The binder covers a largely hydrophobic surface of its target, the UPF0102 protein KDB37_07255 from Ilumatobacter, where a helix runs into a proline-rich loop and a strand, with charged residues around the rim.

Target sequence: MTRDRSNQARGAWGESRAARHLRSLGFDIVDEQWRAPEVELRGDIDLVARRDDLVVFCEVKARRAGSPGGAVSAVTPAKQAQVRILAESWLRAAGSPPVDVRFDVVAIDGVRLTHYEAAF

Starting antibody Fv: VH: EVQLVESGGGLVQPGGSLRLSCAASGFTLNDKQMNWVRQAPGKGLEWVGQISDFFTDGTTHYAESVKGRFTISRDDSKNSLYLQMNSLKTEDTAVYYCARIRMSSPDSDYWGQGTTVTVSS VL: DIVMTQTPLSLSVTPGQPASISCKSSQSLYNVFGLDLLNWVLQKPGQSPQRLIYEASKRSSGVPDRFSGSGSGTDFTLKISRVEAEDVGVYYCMQLKAPRTFGQGTKLEIK

Modelled complex:
């Protein structure tokens, strides 16, 4: 219970940090924690960001200081596939605009933020 | 310098097939959304379809007038875009352009010079 | 489909005089990005189309400042403050909120 709430607070903190980072690169944040309307599609997209005609679907991986485990792990192939399916749904709901698409990861390990462009 | 060069146009009978090509230079297609647009003789511009790249074959969308008959594809190794046109009708007679149409960039769109398709008996 | 309606379909303008073209959409072009997704495109005689205006009001690089776009939602206007001979051609509005559709075109000629 306590760890679960702490992870949710850490996740919200991590996503806020990632959003600020993306804004510093000139992105506008278009959506956060986006869920597809199709009931069979599970999960969410952490951040959807836009700079000009580039739309970035960003996974945020955050780990609090002192938590058990090692470095922030890579996004699994299953999660990558899920995010791509959700992104297609997001683009369809947005009217299939003439945008370029990129899938990024922002990893936050304590105070260190690493941004992996075109991570998958 | 960016260039888009269409080819493969010609005369074809109704019900026939034709494949158009668009060779790109000065940028890579593999991460770009691309469009086909046509213009019938003496008429305005009509969007035909688009292809985007987040999966191996890309995601395509088509105008209702061509859906089920036309297929957009691309070959990243040749930096080329294709339009496969099947079950052609006289109404498909037009100049066909490939185009990079930008939603939100001060940089210009890119348009090819077009290739002419004539569907006639 | 979003229907785009242009008026007038033809303009004949004395050089140096202003011109104005209206474009109305059947649905709002305001989208999830907070933009009005309306472009203005010019096709000069014998040439491929070229974009003049994006996001309803922003000029593409290299477009003279005598061209201006305005409007929002469903009503949009392209203005040319002083028409020059090189402005001859067919002007199209195009929406980008959904699968692209164009207006019918407005042919601009010099008197």
């Amino acid at each position: 219970m306590t760890r679960d709430r702490s992870n949710q607070a850490r996740g919200a903190w991590g996503e806020s940090r990632a959003a600020r980072h993306l804004r510093s690169l000139g992105f506008d944040i278009v959506d956060e924690q986006w869920r597809a309307p199709e009931v069979e599609l599970r999960g969410d997209i952490d951040l959807v960001a836009r700079r000009d005609d580039l739309v970035v679907f960003c996974e945020v991986k955050a780990r609090r200081a002192g938590s058990p485990g090692g470095a922030v792990s890579a996004v699994t192939p299953a999660k990558q596939a899920q995010v791509r399916i959700l992104a297609e749904s997001w683009l369809r709901a947005a009217g299939s605009p003439p945008v370029d698409v990129r899938f990024d990861v922002v990893a936050i390990d304590g105070v260190r933020l690493t941004h992996y462009e075109a991570a998958f | 310098e960016v260039q888009l060069v269409e080819s493969g146009g010609g005369l074809v009978q109704p019900g026939g097939s034709l494949r158009l090509s668009c060779a790109a230079s000065g940028f890579t297609l593999n991460d770009k959304q691309m469009n086909w647009v046509r213009q019938a003789p003496g008429k305005g511009l009509e969007w035909v379809g688009q292809i985007s790249d987040f999966f191996t074959d890309g995601t395509t969308h088509y105008a209702e007038s061509v859906k089920g008959r036309f297929t957009i594809s691309r070959d990243d190794s040749k930096n080329s875009l294709y339009l496969q046109m099947n079950s052609l009708k006289t109404e498909d007679t037009a100049v066909y352009y490939c185009a990079r149409i930008r939603m939100s960039s001060p940089d210009s769109d890119y348009w090819g010079q077009g290739t002419t398709v004539t569907v006639s008996s | 489909d979003i229907v785009m309606t242009q008026t007038p379909l033809s303009l004949s303008v004395t050089p140096g005089q202003p011109a104005s073209i209206s474009c109305k959409s059947s649905q709002s072009l305001y989208n999830v990005f907070g933009l009005d997704l309306l472009n203005w495109v010019l096709q000069k005689p014998g040439q491929s189309p070229q974009r003049l205006i994006y996001e309803a009001s922003k000029r593409s690089s290299g477009v003279p400042d005598r061209f201006s776009g305005s409007g929002s939602g469903t009503d949009f206007t392209l203005k040319i403050s002083r028409v020059e001979a090189e402005d001859v051609g067919v002007y199209y509005c195009m929406q980008l909120k959904a699968p692209r559709t164009f207006g019918q075109g407005t042919k601009l000629e010099i008197k």

All structures and binding outcomes described here are computed rather than measured. Residues are numbered sequentially along each chain. Each variant is made from, and compared with, the working design, the best one so far.

## Variant 1: light-chain 98

Light-chain A98→N replaces a CDR-L3 alanine that only grazes target G95. The change seems to do nothing for predicted binding. Asparagine is just as marginal a contact, probably too peripheral to matter, and the starting design is kept.

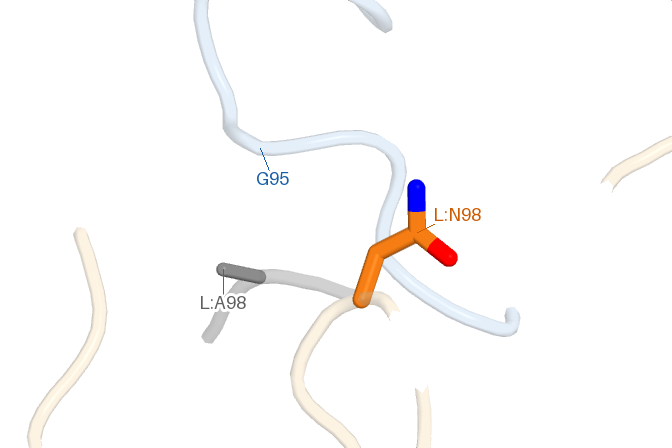
Light-chain A98→N beside target G95, with the old side chain gray, the new one orange and target residues blue. In every panel, a dashed line is a polar contact in that particular model; only those that persist from model to model count as bonds in the text.

## Variant 2: heavy-chain 104

Heavy-chain S104→N enlarges a CDR-H3 serine resting against target D52. According to the prediction, the binder becomes far worse at holding the target. Asparagine keeps that contact and hydrogen-bonds to the target D53 backbone, while light-chain F33 loses target V55. The extra bulk may unsettle neighbouring packing.

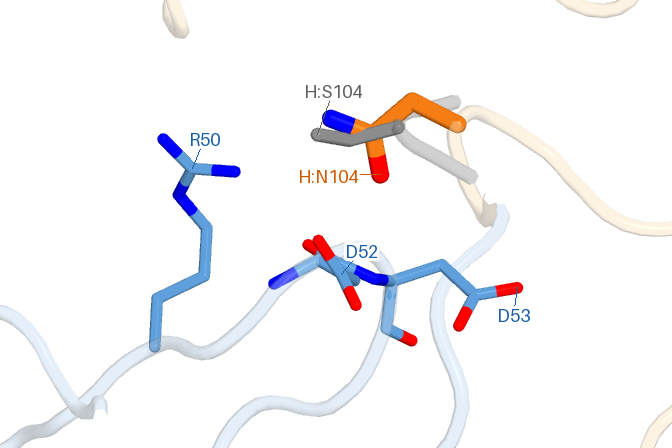
Heavy-chain S104→N with target R50, D52 and D53.

## Variant 3: heavy-chain 103

Heavy-chain M103→N replaces a CDR-H3 methionine lying against target D53, P98 and V99. The prediction marks it as strongly affinity-reducing. Asparagine merely brushes target P98, and is probably too short and polar to cover this hydrophobic patch.

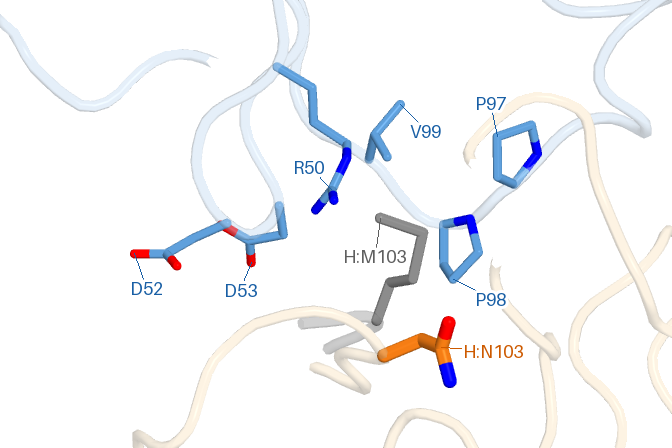
Heavy-chain M103→N with target D53, P98 and V99.

## Variant 4: heavy-chain 104, light-chain 98

Heavy-chain S104→Y and light-chain A98→Q alter the serine against target D52 and the alanine near target G95. Once both are made, the modelled interaction is severely undermined. Tyrosine spreads over target D52, D53, P97 and V99, and glutamine meets target S96, but heavy-chain M103 loses target D53 and V99, and light-chain F33 again loses target V55. Crowding by tyrosine is plausible, though its effect is not isolated.

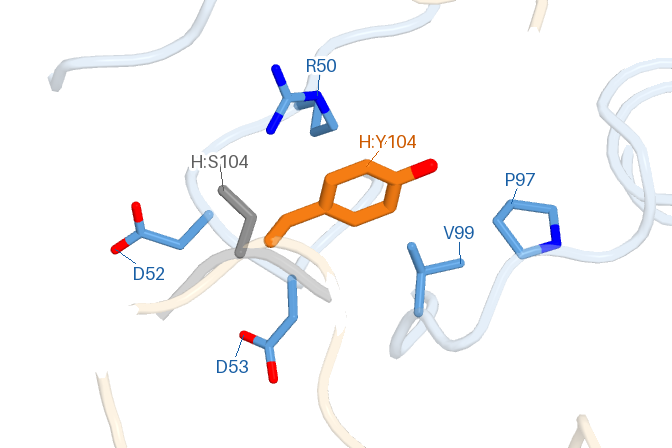
Heavy-chain S104→Y with target D52, D53, P97 and V99.

## Variant 5: heavy-chain 54 and 100

Heavy-chain F54→Y and R100→K come together. The CDR-H2 phenylalanine contacts target L91, V101 and F103, its backbone bonding to target R84; the CDR-H3 arginine forms salt bridges with target D53 and D100. Modelling suggests that the pair does not affect recognition. Tyrosine trades target F103 for a hydrogen bond to the target V99 backbone, and lysine bridges only to target D100. Gains and losses may cancel, and neither substitution is retained.

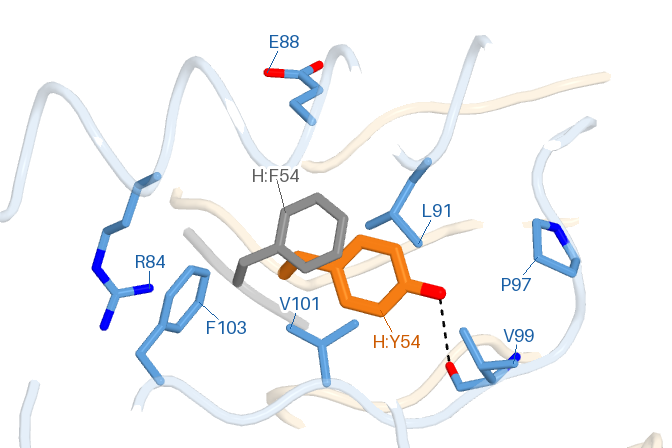
Heavy-chain F54→Y with target L91, V99, V101 and F103.

## Variant 6: heavy-chain 33

Heavy-chain Q33→N shortens a CDR-H1 residue that sits on target P98 and bonds through its backbone to target D100. Compared with the working design, it produces tighter predicted binding and is carried forward. Both contacts persist, and the backbones of heavy-chain M103 and S104 now hydrogen-bond to target D53, replacing the methionine's packing there. The benefit may be indirect, through better seating of CDR-H3.

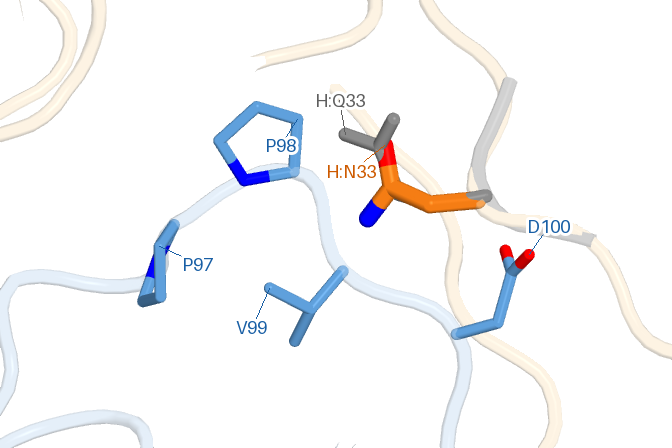
Heavy-chain Q33→N with target P98 and D100.

## Variant 7: heavy-chain 103

Heavy-chain M103→F replaces the methionine, which now touches target V99 and bonds through its backbone to target D53. The change seems to hurt predicted binding. Phenylalanine keeps both contacts and adds packing against target D53 and P98, but among shifts elsewhere, heavy-chain Q50 and H61 lose their hydrogen bonds to target S96. The rigid ring may fit only by displacing other contacts.

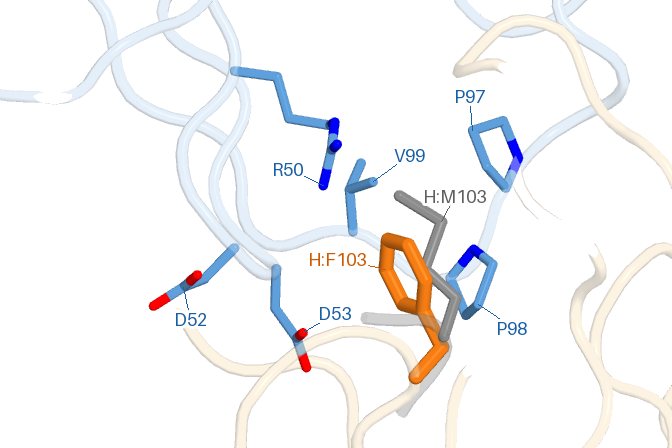
Heavy-chain M103→F with target D53, P98 and V99.

## Variant 8: heavy-chain 53 and 55

Heavy-chain D53→N and F55→S, both in CDR-H2, replace an aspartate with no lasting target contact and a phenylalanine leaning on target R84. According to the prediction, the binder holds the target better, and both join the working design. Asparagine hydrogen-bonds to the target V101 backbone, while serine only skims target E88. An amide can donate a hydrogen bond where a carboxylate cannot, which may help, but either substitution could be responsible.

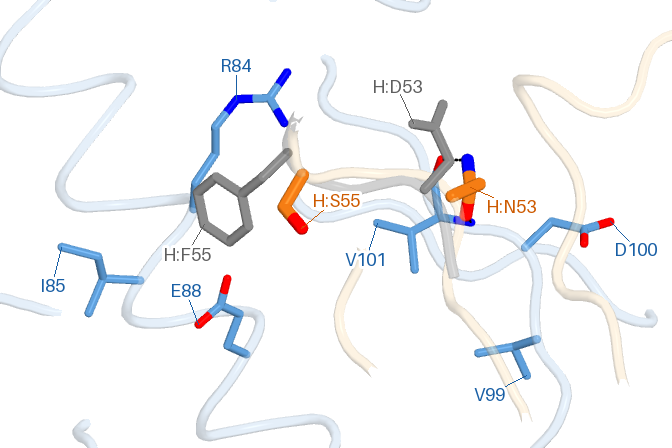
Heavy-chain D53→N and F55→S with target R84, E88 and V101.

## Variant 9: heavy-chain 53

Heavy-chain N53→L exchanges the amide bonded to the target V101 backbone for a hydrocarbon of similar size. It is computed to be affinity-reducing. Leucine lies against target V101 and F103, but this packing apparently does not repay the lost hydrogen bond.

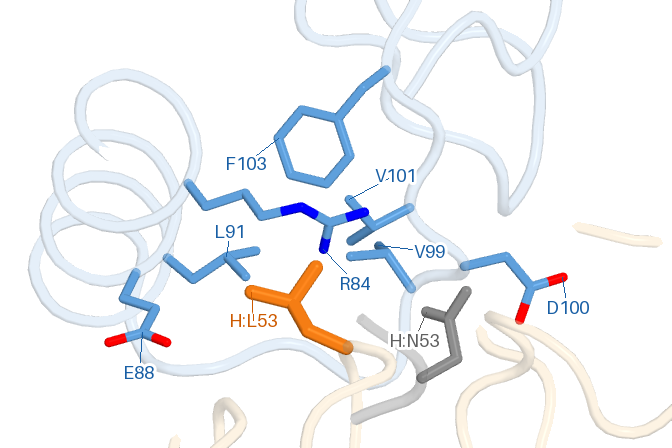
Heavy-chain N53→L with target V101 and F103.

## Variant 10: heavy-chain 103

Heavy-chain M103→I puts a branched side chain where methionine meets target V99 and D53. Once it is made, the predicted interaction is preserved, and methionine stays. Isoleucine makes the same contacts as phenylalanine did, so these alone cannot explain their different outcomes. Heavy-chain H61 again loses its bond to target S96, but heavy-chain Q50 keeps its own, suggesting that an aliphatic side chain is more easily accommodated.

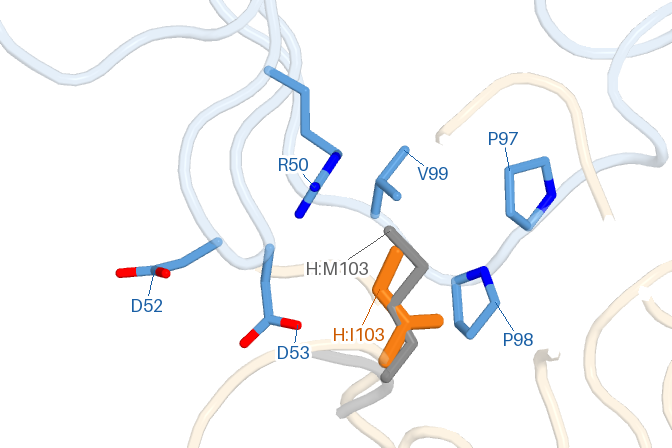
Heavy-chain M103→I with target D53, P98 and V99.

## Variant 11: heavy-chain 52

Heavy-chain S52→Y enlarges a CDR-H2 serine that makes no consistent target contact. Modelling suggests that it enhances recognition, and it is carried forward. Tyrosine nestles against target L91, S96, P97 and V99 and hydrogen-bonds to the backbone of target S96 and P97. Heavy-chain T56 also gains contacts with target R84 and E88. The ring probably fills vacant hydrophobic space while its hydroxyl satisfies the loop backbone.

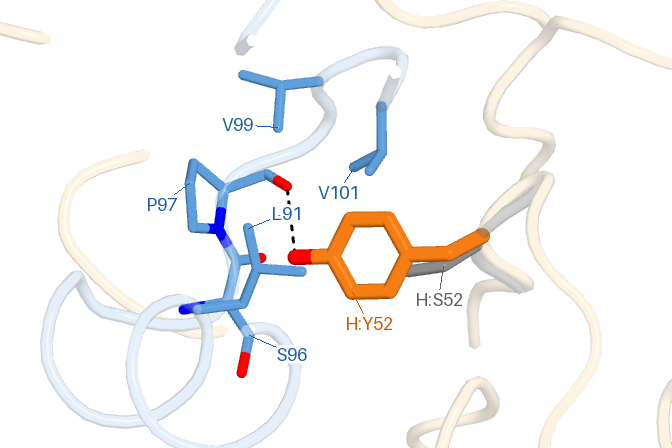
Heavy-chain S52→Y with target L91, S96, P97 and V99.

## Variant 12: heavy-chain 33

Heavy-chain N33→M replaces the asparagine contacting target P98 and D100. Relative to the working design, it produces equivalent predicted binding and is not adopted. Methionine retains both contacts and reaches target V99. The bond to target D100 uses the binder's backbone, which may explain the tolerance, though not why glutamine fares less well.

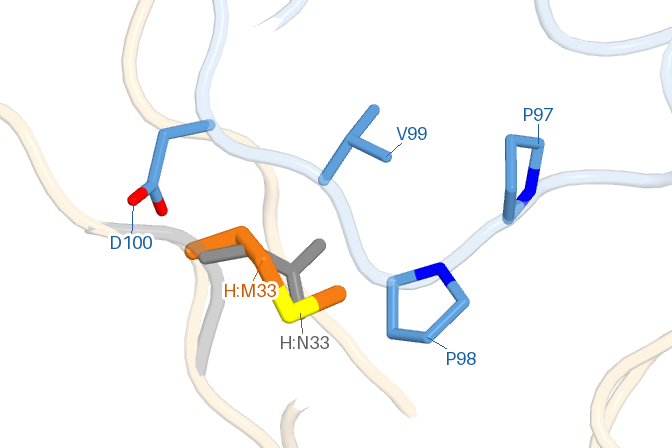
Heavy-chain N33→M with target P98, V99 and D100.

## Variant 13: light-chain 32

Light-chain V32→K adds a charge where a CDR-L1 valine touches target W90 and A94. The change seems to leave predicted binding unaltered, so valine remains. Lysine keeps those contacts, reaches target V30 and forms a salt bridge with target D31, but light-chain F33 loses target V55 and V99, perhaps offsetting the gain.

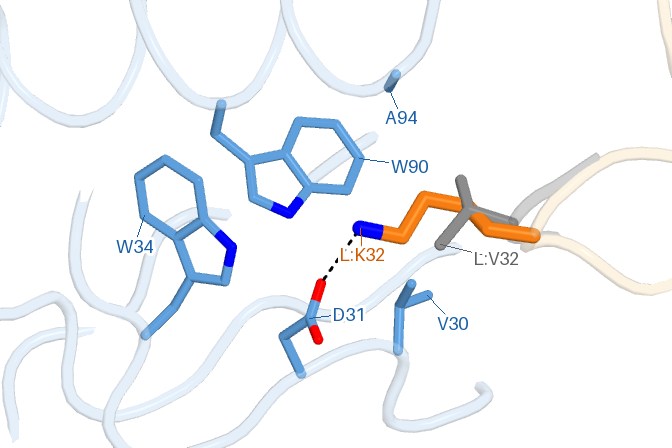
Light-chain V32→K with target V30, D31, W90 and A94.

## Variant 14: heavy-chain 50

Heavy-chain Q50→Y replaces a CDR-H2 glutamine hydrogen-bonded to the target S96 backbone. According to the prediction, the binder holds the target less well. Tyrosine keeps the bond, while heavy-chain N33 leaves target P98 and gains contacts with target V99 and D100. The ring may crowd its neighbour, but the contacts do not clearly explain the loss.

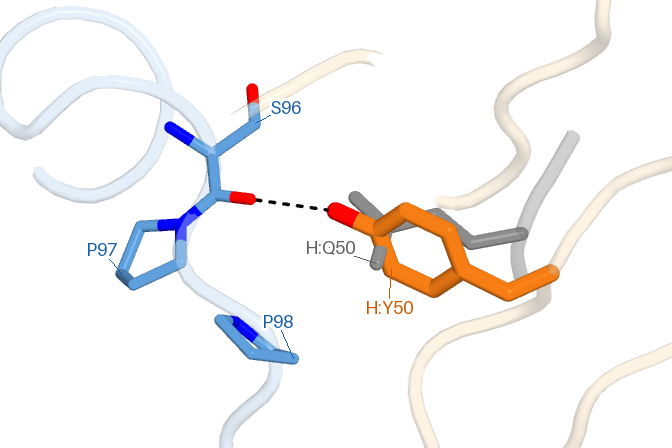
Heavy-chain Q50→Y with target S96, P97 and P98.

## Variant 15: light-chain 35

Light-chain L35→F alters a CDR-L1 leucine that scarcely reaches target R50. The prediction classes it as affinity-neutral, and it is set aside. Despite some reshuffling of contacts elsewhere, phenylalanine engages the target just as lightly, which probably accounts for the result.

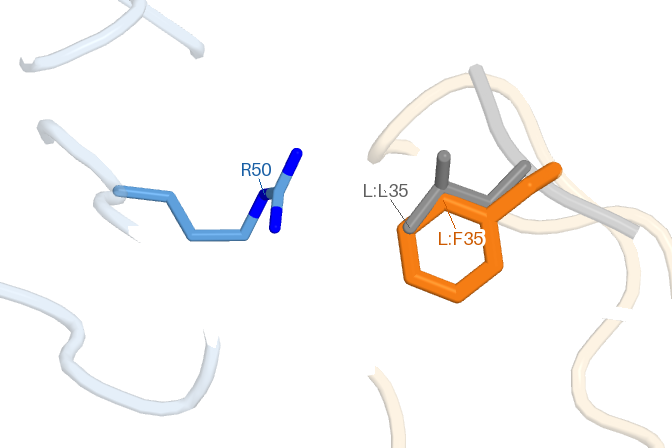
Light-chain L35→F with target R50.

## Variant 16: heavy-chain 56

Heavy-chain T56→L replaces a CDR-H2 threonine that rests on target R84 and hydrogen-bonds to target E88. With leucine in place, the modelled interaction is about as strong as before, so threonine is kept. Leucine settles on target L91, V101 and F103, and heavy-chain S55 gains contacts, but heavy-chain F54 loses target L91 and heavy-chain Y52 loses packing against target S96 and P97. The loop appears to exchange one arrangement for a comparable one.

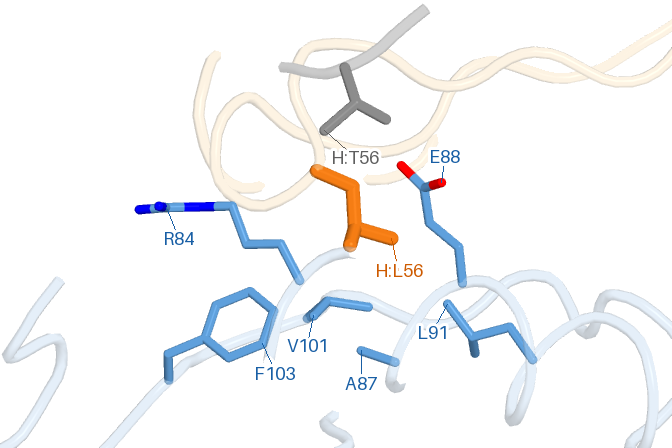
Heavy-chain T56→L, with the old binder laid onto the new pose, beside target R84, E88, L91, V101 and F103.

## Variant 17: light-chain 96

Light-chain L96→W enlarges a CDR-L3 leucine in contact with target P98. Modelling suggests that it hinders recognition. Tryptophan still meets only that proline, while light-chain F33 loses target V99 and heavy-chain T56 loses target R84. Although heavy-chain T59 gains target E88, the bulky ring probably disturbs the overall fit.

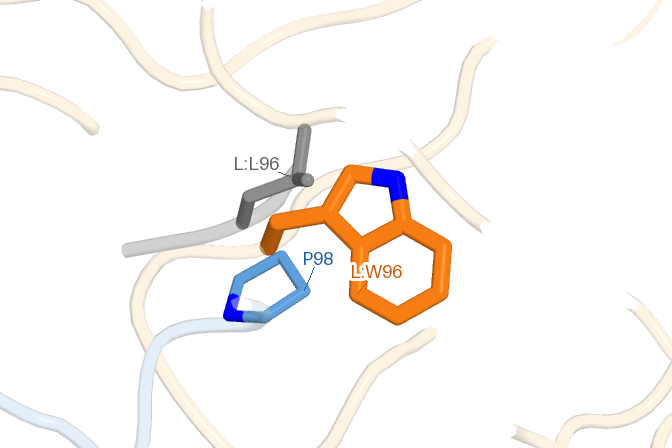
Light-chain L96→W with target P98.

## The design and its interface

The best design overall is variant 11, which carries heavy-chain Q33→N, S52→Y, D53→N and F55→S with an unchanged light chain. It is predicted to bind far better than the starting design, and its interface is modelled with confidence.

Final sequence: VH: EVQLVESGGGLVQPGGSLRLSCAASGFTLNDKNMNWVRQAPGKGLEWVGQIYNFSTDGTTHYAESVKGRFTISRDDSKNSLYLQMNSLKTEDTAVYYCARIRMSSPDSDYWGQGTTVTVSS VL: DIVMTQTPLSLSVTPGQPASISCKSSQSLYNVFGLDLLNWVLQKPGQSPQRLIYEASKRSSGVPDRFSGSGSGTDFTLKISRVEAEDVGVYYCMQLKAPRTFGQGTKLEIK

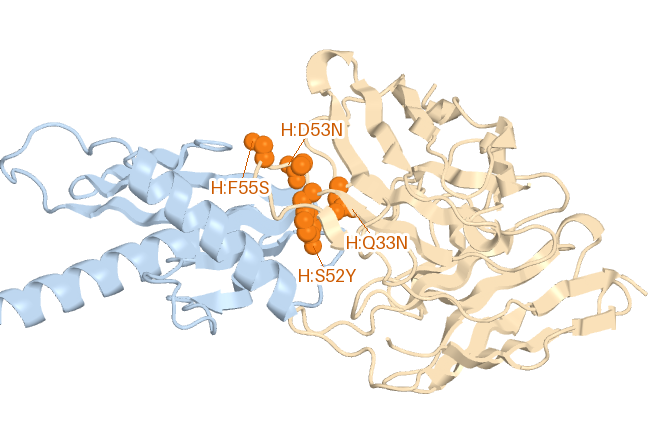
The final complex, with the target pale blue, the binder pale orange and side chains that differ from the start as orange spheres.

The predictions favor a binder that covers the target's hydrophobic surface while hydrogen-bonding to its backbone between S96 and V101. In CDR-H2, this means tyrosine at heavy-chain 52, an amide rather than leucine at heavy-chain 53 (adopted together with serine at heavy-chain 55), and an aromatic ring at heavy-chain 54. Heavy-chain 33 is better served by asparagine or methionine than by glutamine.

In CDR-H3, they favor methionine or isoleucine at heavy-chain 103 and a small serine at heavy-chain 104, while heavy-chain R100 and R102 pair with target D100 and D53, respectively. Light-chain F33, never substituted, spans a broad patch including target V30, V55 and W90, and light-chain L96 supplies a moderately sized hydrophobic group against target P98.

The choices to avoid, on these predictions, are a short polar or aromatic side chain at heavy-chain 103, extra bulk at heavy-chain 104, and large rings at heavy-chain 50 or light-chain 96. Added size appears to pay where it fills unused space, and seldom where a side chain already meets the target.